The surface that this antibody Fv covers on the thioredoxin-like protein from Serpentinicella is largely helical, with adjoining loops and a little strand. It mixes exposed aliphatic side chains with charges of both signs.

The target sequence is: MNIKIFEVVCCKGGKLENILIRALEELQIKVDFEVINDIQSILNEGILSPPTLKINNKIYISGRLPSVEQVKEAILKAKEEI

The starting Fv is: VH: EVQLQQSGPELVQPGASVKISCKTSGYNFKYSIIHWVKQSHGKSLEWIGGILARNGEASYKQSFKDKATLTVDKSSSTAYMELNSLTSEDSAVYYCATVAGGYWGQGTLVTVSA VL: DILLTQSPAILSVSPGERVSFSCRASQSVDNFLHWFQQRINGSPRLLIEYATTLISGIPSRFSGSGSGTDFTLTINSVESEDIADYYCQQTDSDPYTFGSGTKLEIK

Here is the predicted structure of the unmutated complex.
Amino acid sequence: MNIKIFEVVCCKGGKLENILIRALEELQIKVDFEVINDIQSILNEGILSPPTLKINNKIYISGRLPSVEQVKEAILKAKEEI
Amino acid sequence: EVQLQQSGPELVQPGASVKISCKTSGYNFKYSIIHWVKQSHGKSLEWIGGILARNGEASYKQSFKDKATLTVDKSSSTAYMELNSLTSEDSAVYYCATVAGGYWGQGTLVTVSA
Amino acid sequence: DILLTQSPAILSVSPGERVSFSCRASQSVDNFLHWFQQRINGSPRLLIEYATTLISGIPSRFSGSGSGTDFTLTINSVESEDIADYYCQQTDSDPYTFGSGTKLEIK
């Protein structure tokens, strides 16, 4: 499972990062994730609407901060599609 | 289960420094954010700052920028807070906590003797 | 800095009563508002995250409501184990801030 989050924030942990960590804690999943917060890198990956959650190259959440439950649902859905 | 175990109480003299540890277990430390909170006797909670375990970058409340230094040691899954130039106003219980305060350490009492 | 004003400072109620805790923010914090319980000699314990989400393991008599600037923590039917201080915290903007707290007493 390859999790990427895209958000334009300073280096101190963004709101989407905090929400993702809470979701992973509740699911008791130990999975790595990448934080992409450089504007050029965000554009190079074709992300037009941060904040964005991408799992296994599929966008699950875009342009709005999700709830912890919405992130949990996205992770579980991505897990089923393997 | 997730646990945050803090170092024990400190009795120190004015002008000294203290370094409080916060050892985490049952937690994916390298992707965590550790926050530090001060609680003076009879007073509310005050956020000191937070540190990203993944890269060691810290942010501080302005009033603590010259008082506190946050660090992490990923190999031991431990966060640290150093308080310098202690005065009686620094006497408090200090907590470490995870993202949004989901898990808290037991607190470390720091007493600065007159 | 975002000021969180909790009122009243002390709530004194009988067992089984419904009680509400108020937290008002000096500017909008959207839903980035969390509620904590602190019993005497204890560490803070997260009850509600993101204004309304009940934390797993917290009794269902606790609930949170509100958004923006006005937030409420409610205990549907107070029990003796609920004697504690209650704090709100915002995480919308740096620095994170806490309210001054409301002490719950049981008659």

Binder residues are marked HC (heavy chain) or LC (light chain) and numbered sequentially along each chain, without an antibody numbering scheme. Nothing here is measured: the structures are predicted, and each outcome comes from comparing computed interfaces. Every mutant is made from the working design, the best so far, and judged against it.

The first edit is LC D92L, in CDR-L3, where the aspartate holds target Lys15 through a salt bridge and a backbone hydrogen bond. Predicted affinity is far lower. No reliable binding pose emerges, so new contacts cannot be read, but leucine has no charge to pair with the lysine, and that loss is the likely cause.

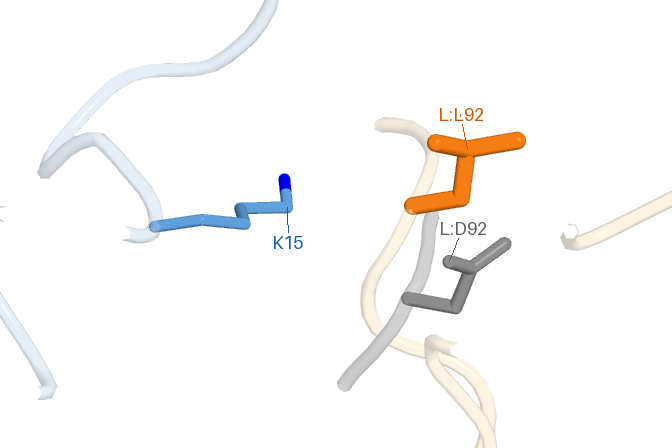
LC D92L beside target Lys15, with the old side chain gray, the new one orange and target residues blue. The close-ups each come from a single predicted structure, whose polar contacts are dashed; a bond that most other predictions lack is treated as absent in the text.

HC Y27E replaces a CDR-H1 tyrosine that lies against target Glu25 and hydrogen bonds to it. This mutant ranks far worse, and its placement on the target is uncertain. A carboxylate here would sit near that of Glu25, which suggests repulsion.

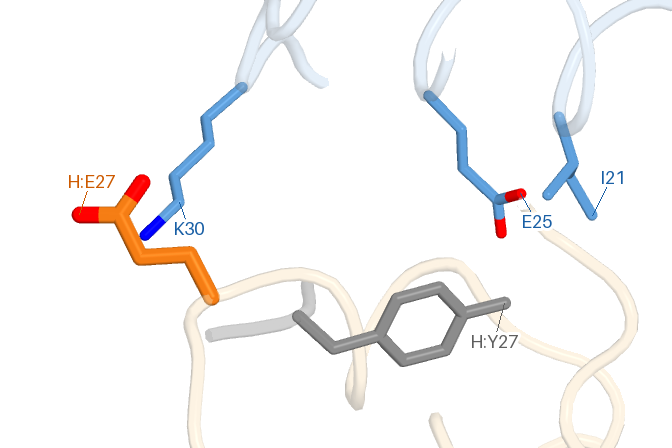
HC Y27E laid onto the earlier pose, with target Ile21, Glu25 and Lys30.

In CDR-L3, LC D94L changes an aspartate that only grazes target Lys12. The result ranks worse. The Fv adopts a different pose, with LC Leu94 against target Leu43 and Asn44, outside the original site. An added hydrophobic side chain may favor a competing arrangement without improving the existing one.

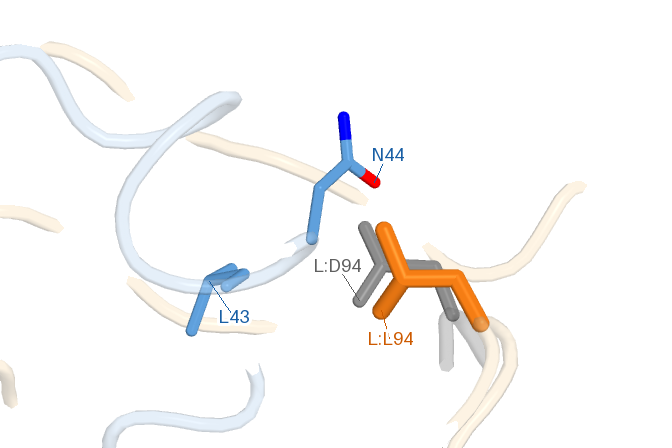
LC D94L with target Leu43 and Asn44, the old binder laid onto the new pose.

LC Y50R puts arginine in place of the CDR-L2 tyrosine that rests on target Ile19 and Val68. Predicted affinity falls far below that of the working design, and the model settles on no dependable pose. An aromatic ring can cover such aliphatic side chains, whereas a charged guanidinium group is costly to bury, a probable reason for the loss.

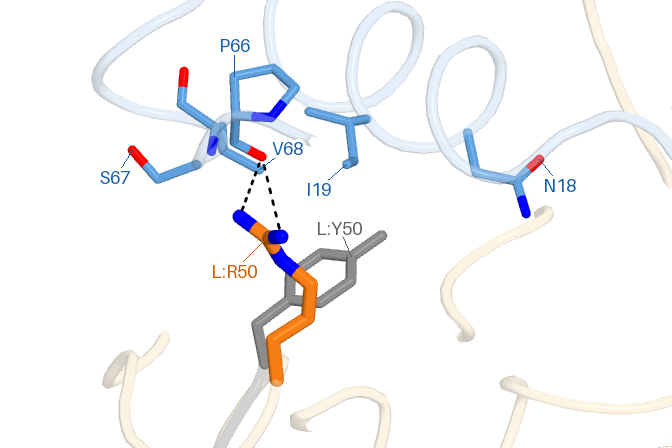
LC Y50R among target Asn18, Ile19, Pro66, Ser67 and Val68.

The edit HC Y31D removes a CDR-H1 ring that contacts target Asp32 and Phe33, along with a hydrogen bond to Asp32. The mutant ranks worse. Its binding geometry is unresolved, but aspartate presumably covers less surface and brings a like charge toward Asp32.

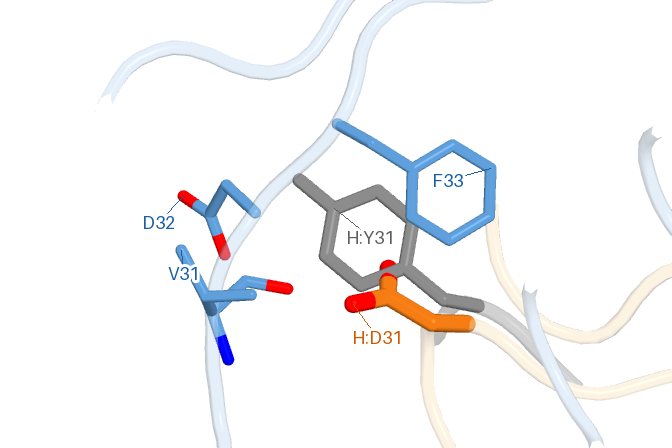
HC Y31D superimposed on the earlier pose, near target Val31, Asp32 and Phe33.

LC D94Y returns to the aspartate at the fringe of target Lys12. With tyrosine there, predicted affinity is much lower, and no trustworthy pose is found. The slight original contact does not explain this. Since leucine also loses ground, the aspartate's charge or its influence on the loop may matter.

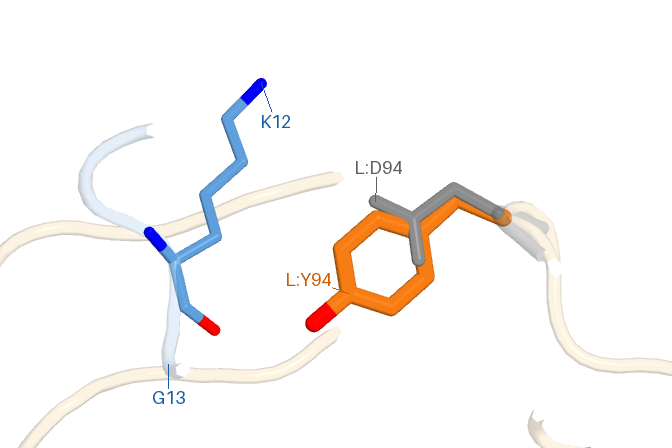
LC D94Y laid onto the earlier pose, with target Lys12 and Gly13.

LC D92G strips away the side chain that forms the salt bridge to target Lys15. It ranks worse, leaving the starting Fv as the working design. The complex cannot be modelled with confidence. Glycine and leucine differ greatly in size, so their shared lack of a carboxylate is the simplest explanation for both results.

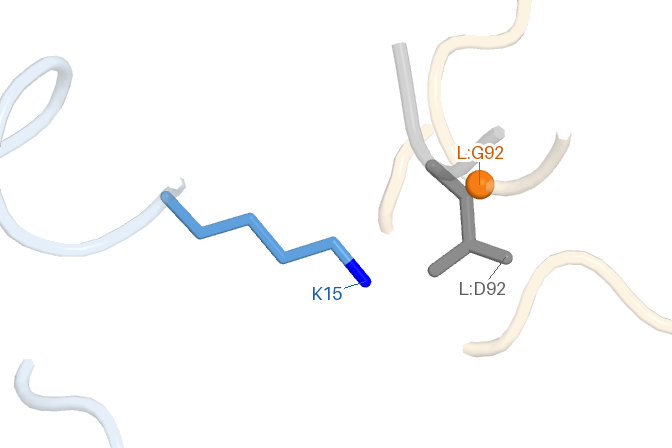
LC D92G placed on the earlier pose beside target Lys15.

HC Y27T shortens the residue that contacts and hydrogen bonds to target Glu25. Predicted affinity is higher, and this mutant becomes the working design. HC Thr27 merely brushes target Lys30, while neighboring HC Asn28 gains a hydrogen bond to target Asp32. The tyrosine's contacts thus appear dispensable, and a smaller, uncharged residue may let the loop settle more favorably.

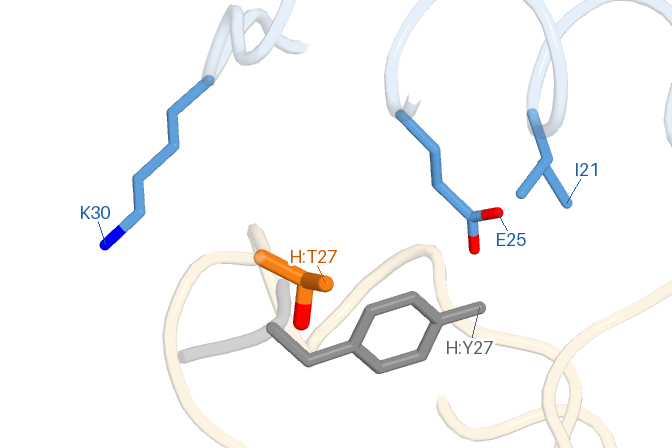
HC Y27T with target Ile21, Glu25 and Lys30.

In CDR-H2, HC L52K exchanges a leucine lying against target Lys12 for lysine. The mutant ranks better and is carried forward. HC Lys52 contacts target Cys11 and forms a salt bridge with target Glu17, while elsewhere LC Glu49 is no longer close to the like charge of target Glu26. Lysine probably suits the site because its methylene groups supply nonpolar contact while its amino group reaches the acid.

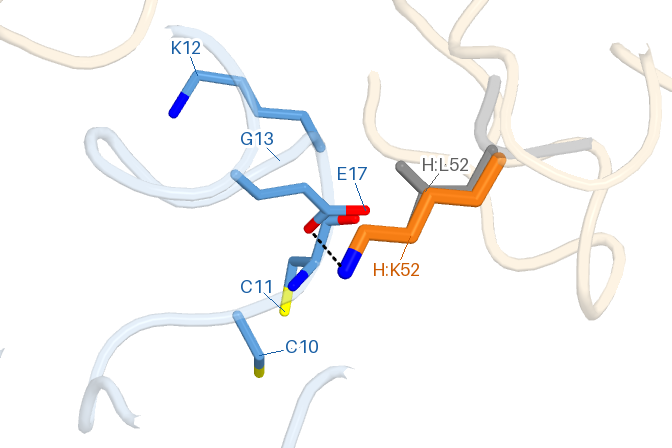
HC L52K with target Cys10, Cys11, Lys12, Gly13 and Glu17.

HC I33F enlarges a CDR-H1 side chain that, in the working design, sits against target Lys12, Glu17 and Ile21. Lower predicted affinity follows. The phenylalanine makes only glancing contact with target Asn18 and Ile21, although LC Tyr96 gains a hydrogen bond to Asn18. Both side chains are hydrophobic, so shape seems to decide, with branched isoleucine fitting where a flat ring does not.

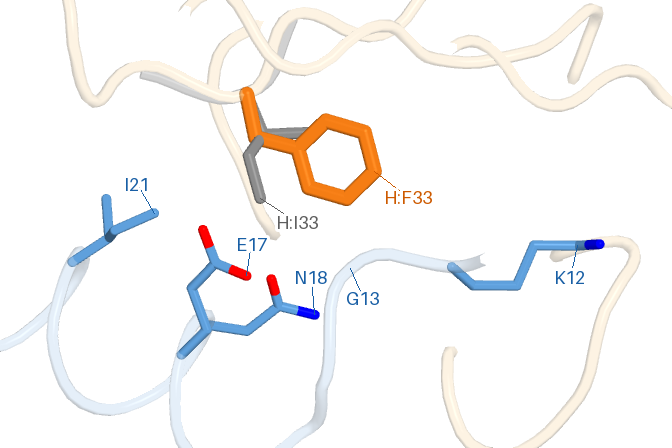
HC I33F among target Lys12, Gly13, Glu17, Asn18 and Ile21.

HC Y31W substitutes tryptophan for the tyrosine that covers target Asp32 and Phe33 and hydrogen bonds to the former. The ranking is essentially unchanged, and tyrosine stays. Tryptophan reproduces both the packing and the hydrogen bond. Set beside the aspartate mutant, this suggests that the position needs an aromatic hydrogen bond donor and that either ring serves.

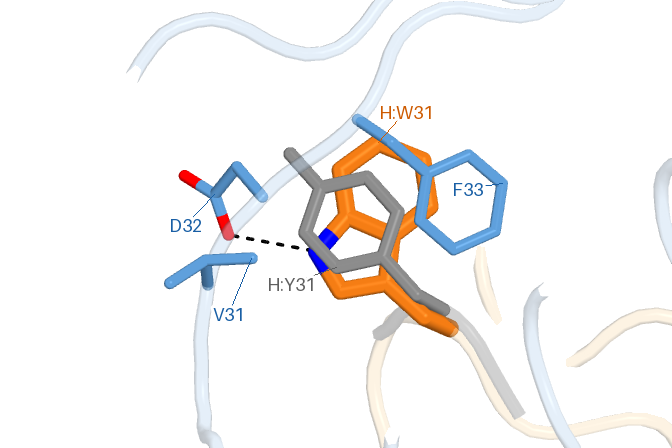
HC Y31W against target Val31, Asp32 and Phe33.

In CDR-H3, HC G102Y adds a side chain where glycine scarcely meets target Arg22. This ranks far worse. The new ring lies against Arg22, but HC Ala100 loses its contact with that arginine and HC Tyr103 leaves target Glu25. LC Glu49 also moves back near target Glu26. New contacts from HC Ser59 to target Lys12 and from LC Tyr96 to target Asn18 apparently cannot compensate for the disturbed loop.

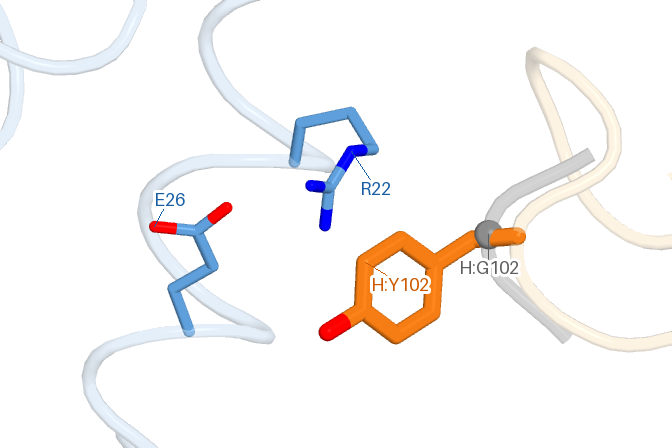
HC G102Y with target Arg22 and Glu26.

LC S56T adds a methyl group to a CDR-L2 serine in marginal contact with target Glu26. Predicted affinity holds about level, and the edit is not kept. Threonine does form a hydrogen bond to Glu26, but at the rim of an interface such a bond may do little more than replace one to water.

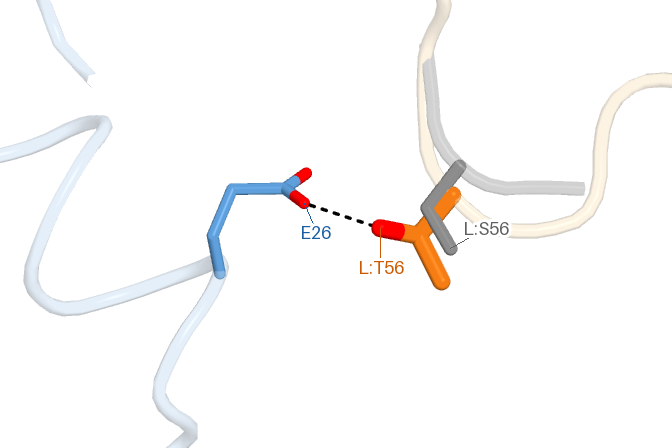
LC S56T beside target Glu26.

With LC Y96R, arginine replaces a CDR-L3 tyrosine that leans on target Lys12. The mutant ranks worse. The arginine only skims target Asn18, and LC Glu49 again approaches target Glu26. Lost packing is a plausible cause, since a ring can lie along a lysine side chain that another cation would tend to avoid.

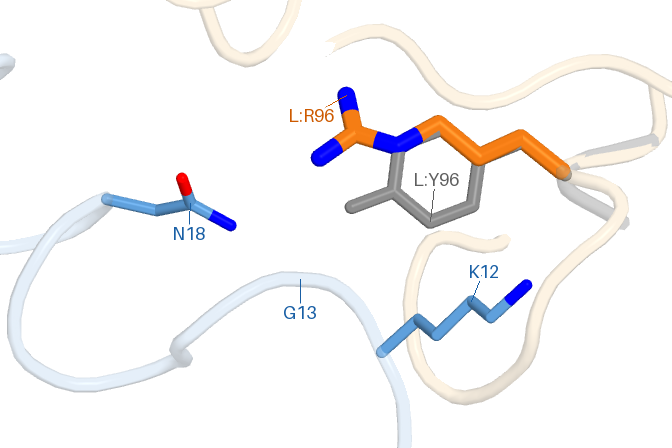
LC Y96R near target Lys12, Gly13 and Asn18.

HC T27L alters the threonine that lightly touches target Lys30. Predicted affinity is higher, and leucine enters the working design. It has only faint contact with target Glu25 and Lys30, and LC Glu49 returns to the vicinity of target Glu26, so the contacts do not account for the gain. Leucine may help support the conformation of CDR-H1.

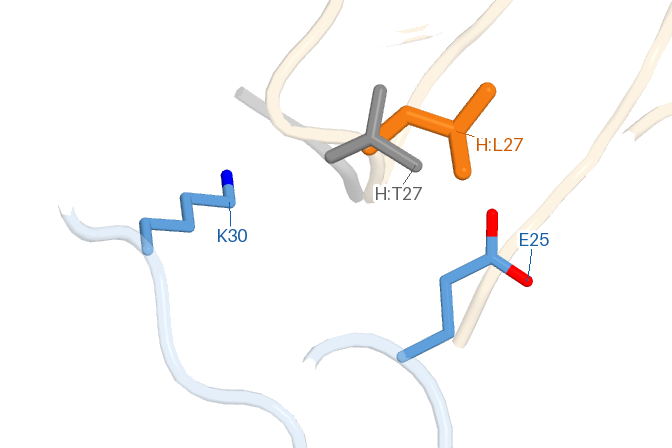
HC T27L with target Glu25 and Lys30.

HC G102E places an acid at the glycine bordering target Arg22. The outcome is a much lower predicted affinity. Glutamate lies against Arg22 and forms a salt bridge with it, but also comes near the negative charge of target Glu25. HC Val99 loses contact with Arg22, and HC Tyr103 with Glu25. These costs seem to outweigh the bridge, together with new packing of LC Glu49 against Arg22 and a hydrogen bond from LC Tyr96 to target Asn18.

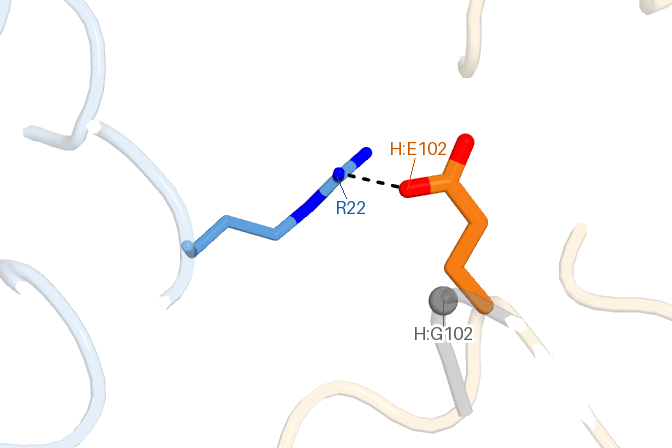
HC G102E beside target Arg22.

HC G102D puts a shorter acid at the same glycine, just within reach of target Arg22. It too ranks far worse. Aspartate pairs with Arg22 and approaches target Glu25, and the same HC Val99 and HC Tyr103 contacts disappear. Because neutral tyrosine also disrupts the loop's packing, the common problem is probably the added side chain itself, which may crowd the loop or restrict its backbone.

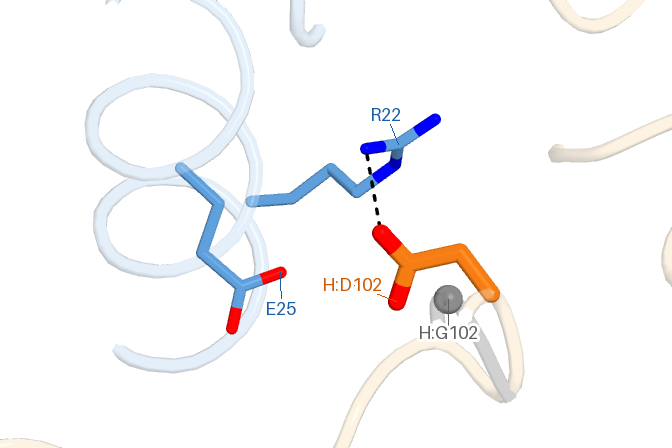
HC G102D with target Arg22 and Glu25.

The best design overall carries HC Y27L, reached by way of threonine, and HC L52K. It ranks far better than the starting Fv, and its interface is predicted with confidence.

Its sequence is: VH: EVQLQQSGPELVQPGASVKISCKTSGLNFKYSIIHWVKQSHGKSLEWIGGIKARNGEASYKQSFKDKATLTVDKSSSTAYMELNSLTSEDSAVYYCATVAGGYWGQGTLVTVSA VL: DILLTQSPAILSVSPGERVSFSCRASQSVDNFLHWFQQRINGSPRLLIEYATTLISGIPSRFSGSGSGTDFTLTINSVESEDIADYYCQQTDSDPYTFGSGTKLEIK

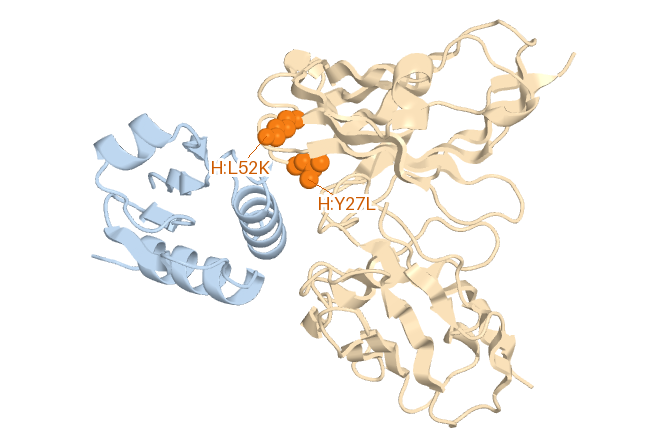
The whole final complex, with the target pale blue, the binder pale orange and the side chains changed by HC Y27L and HC L52K as orange spheres.

Against this target, the predictions favor matched charges around well-fitted nonpolar contacts. LC Asp92 pairs with target Lys15, and HC Lys52 with target Glu17. The ring of LC Tyr50 covers target Ile19 and Val68, branched HC Ile33 fits target Ile21, and tyrosine or tryptophan at HC position 31 lies over target Asp32 and Phe33. HC position 27 does best with an uncharged residue smaller than tyrosine, leucine leading those tried.

Other modelled contacts are untested by edits. LC Glu49 forms a salt bridge with target Arg22, LC Phe32 meets target Lys15 and Leu65, and HC Asn28 engages target Lys30 and the backbone of Val31. HC Val99, Ala100 and Tyr103 line the target helix from Asn18 to Glu25, an arrangement that appears to need glycine at HC position 102.

The predictions disfavor acids close to target Glu25 or Asp32, arginine in place of LC Tyr50 or Tyr96, a ring at HC position 33, and bulky uncharged replacements for LC Asp94. They also weigh against gaining a salt bridge at the expense of the packing that CDR-H3 already provides.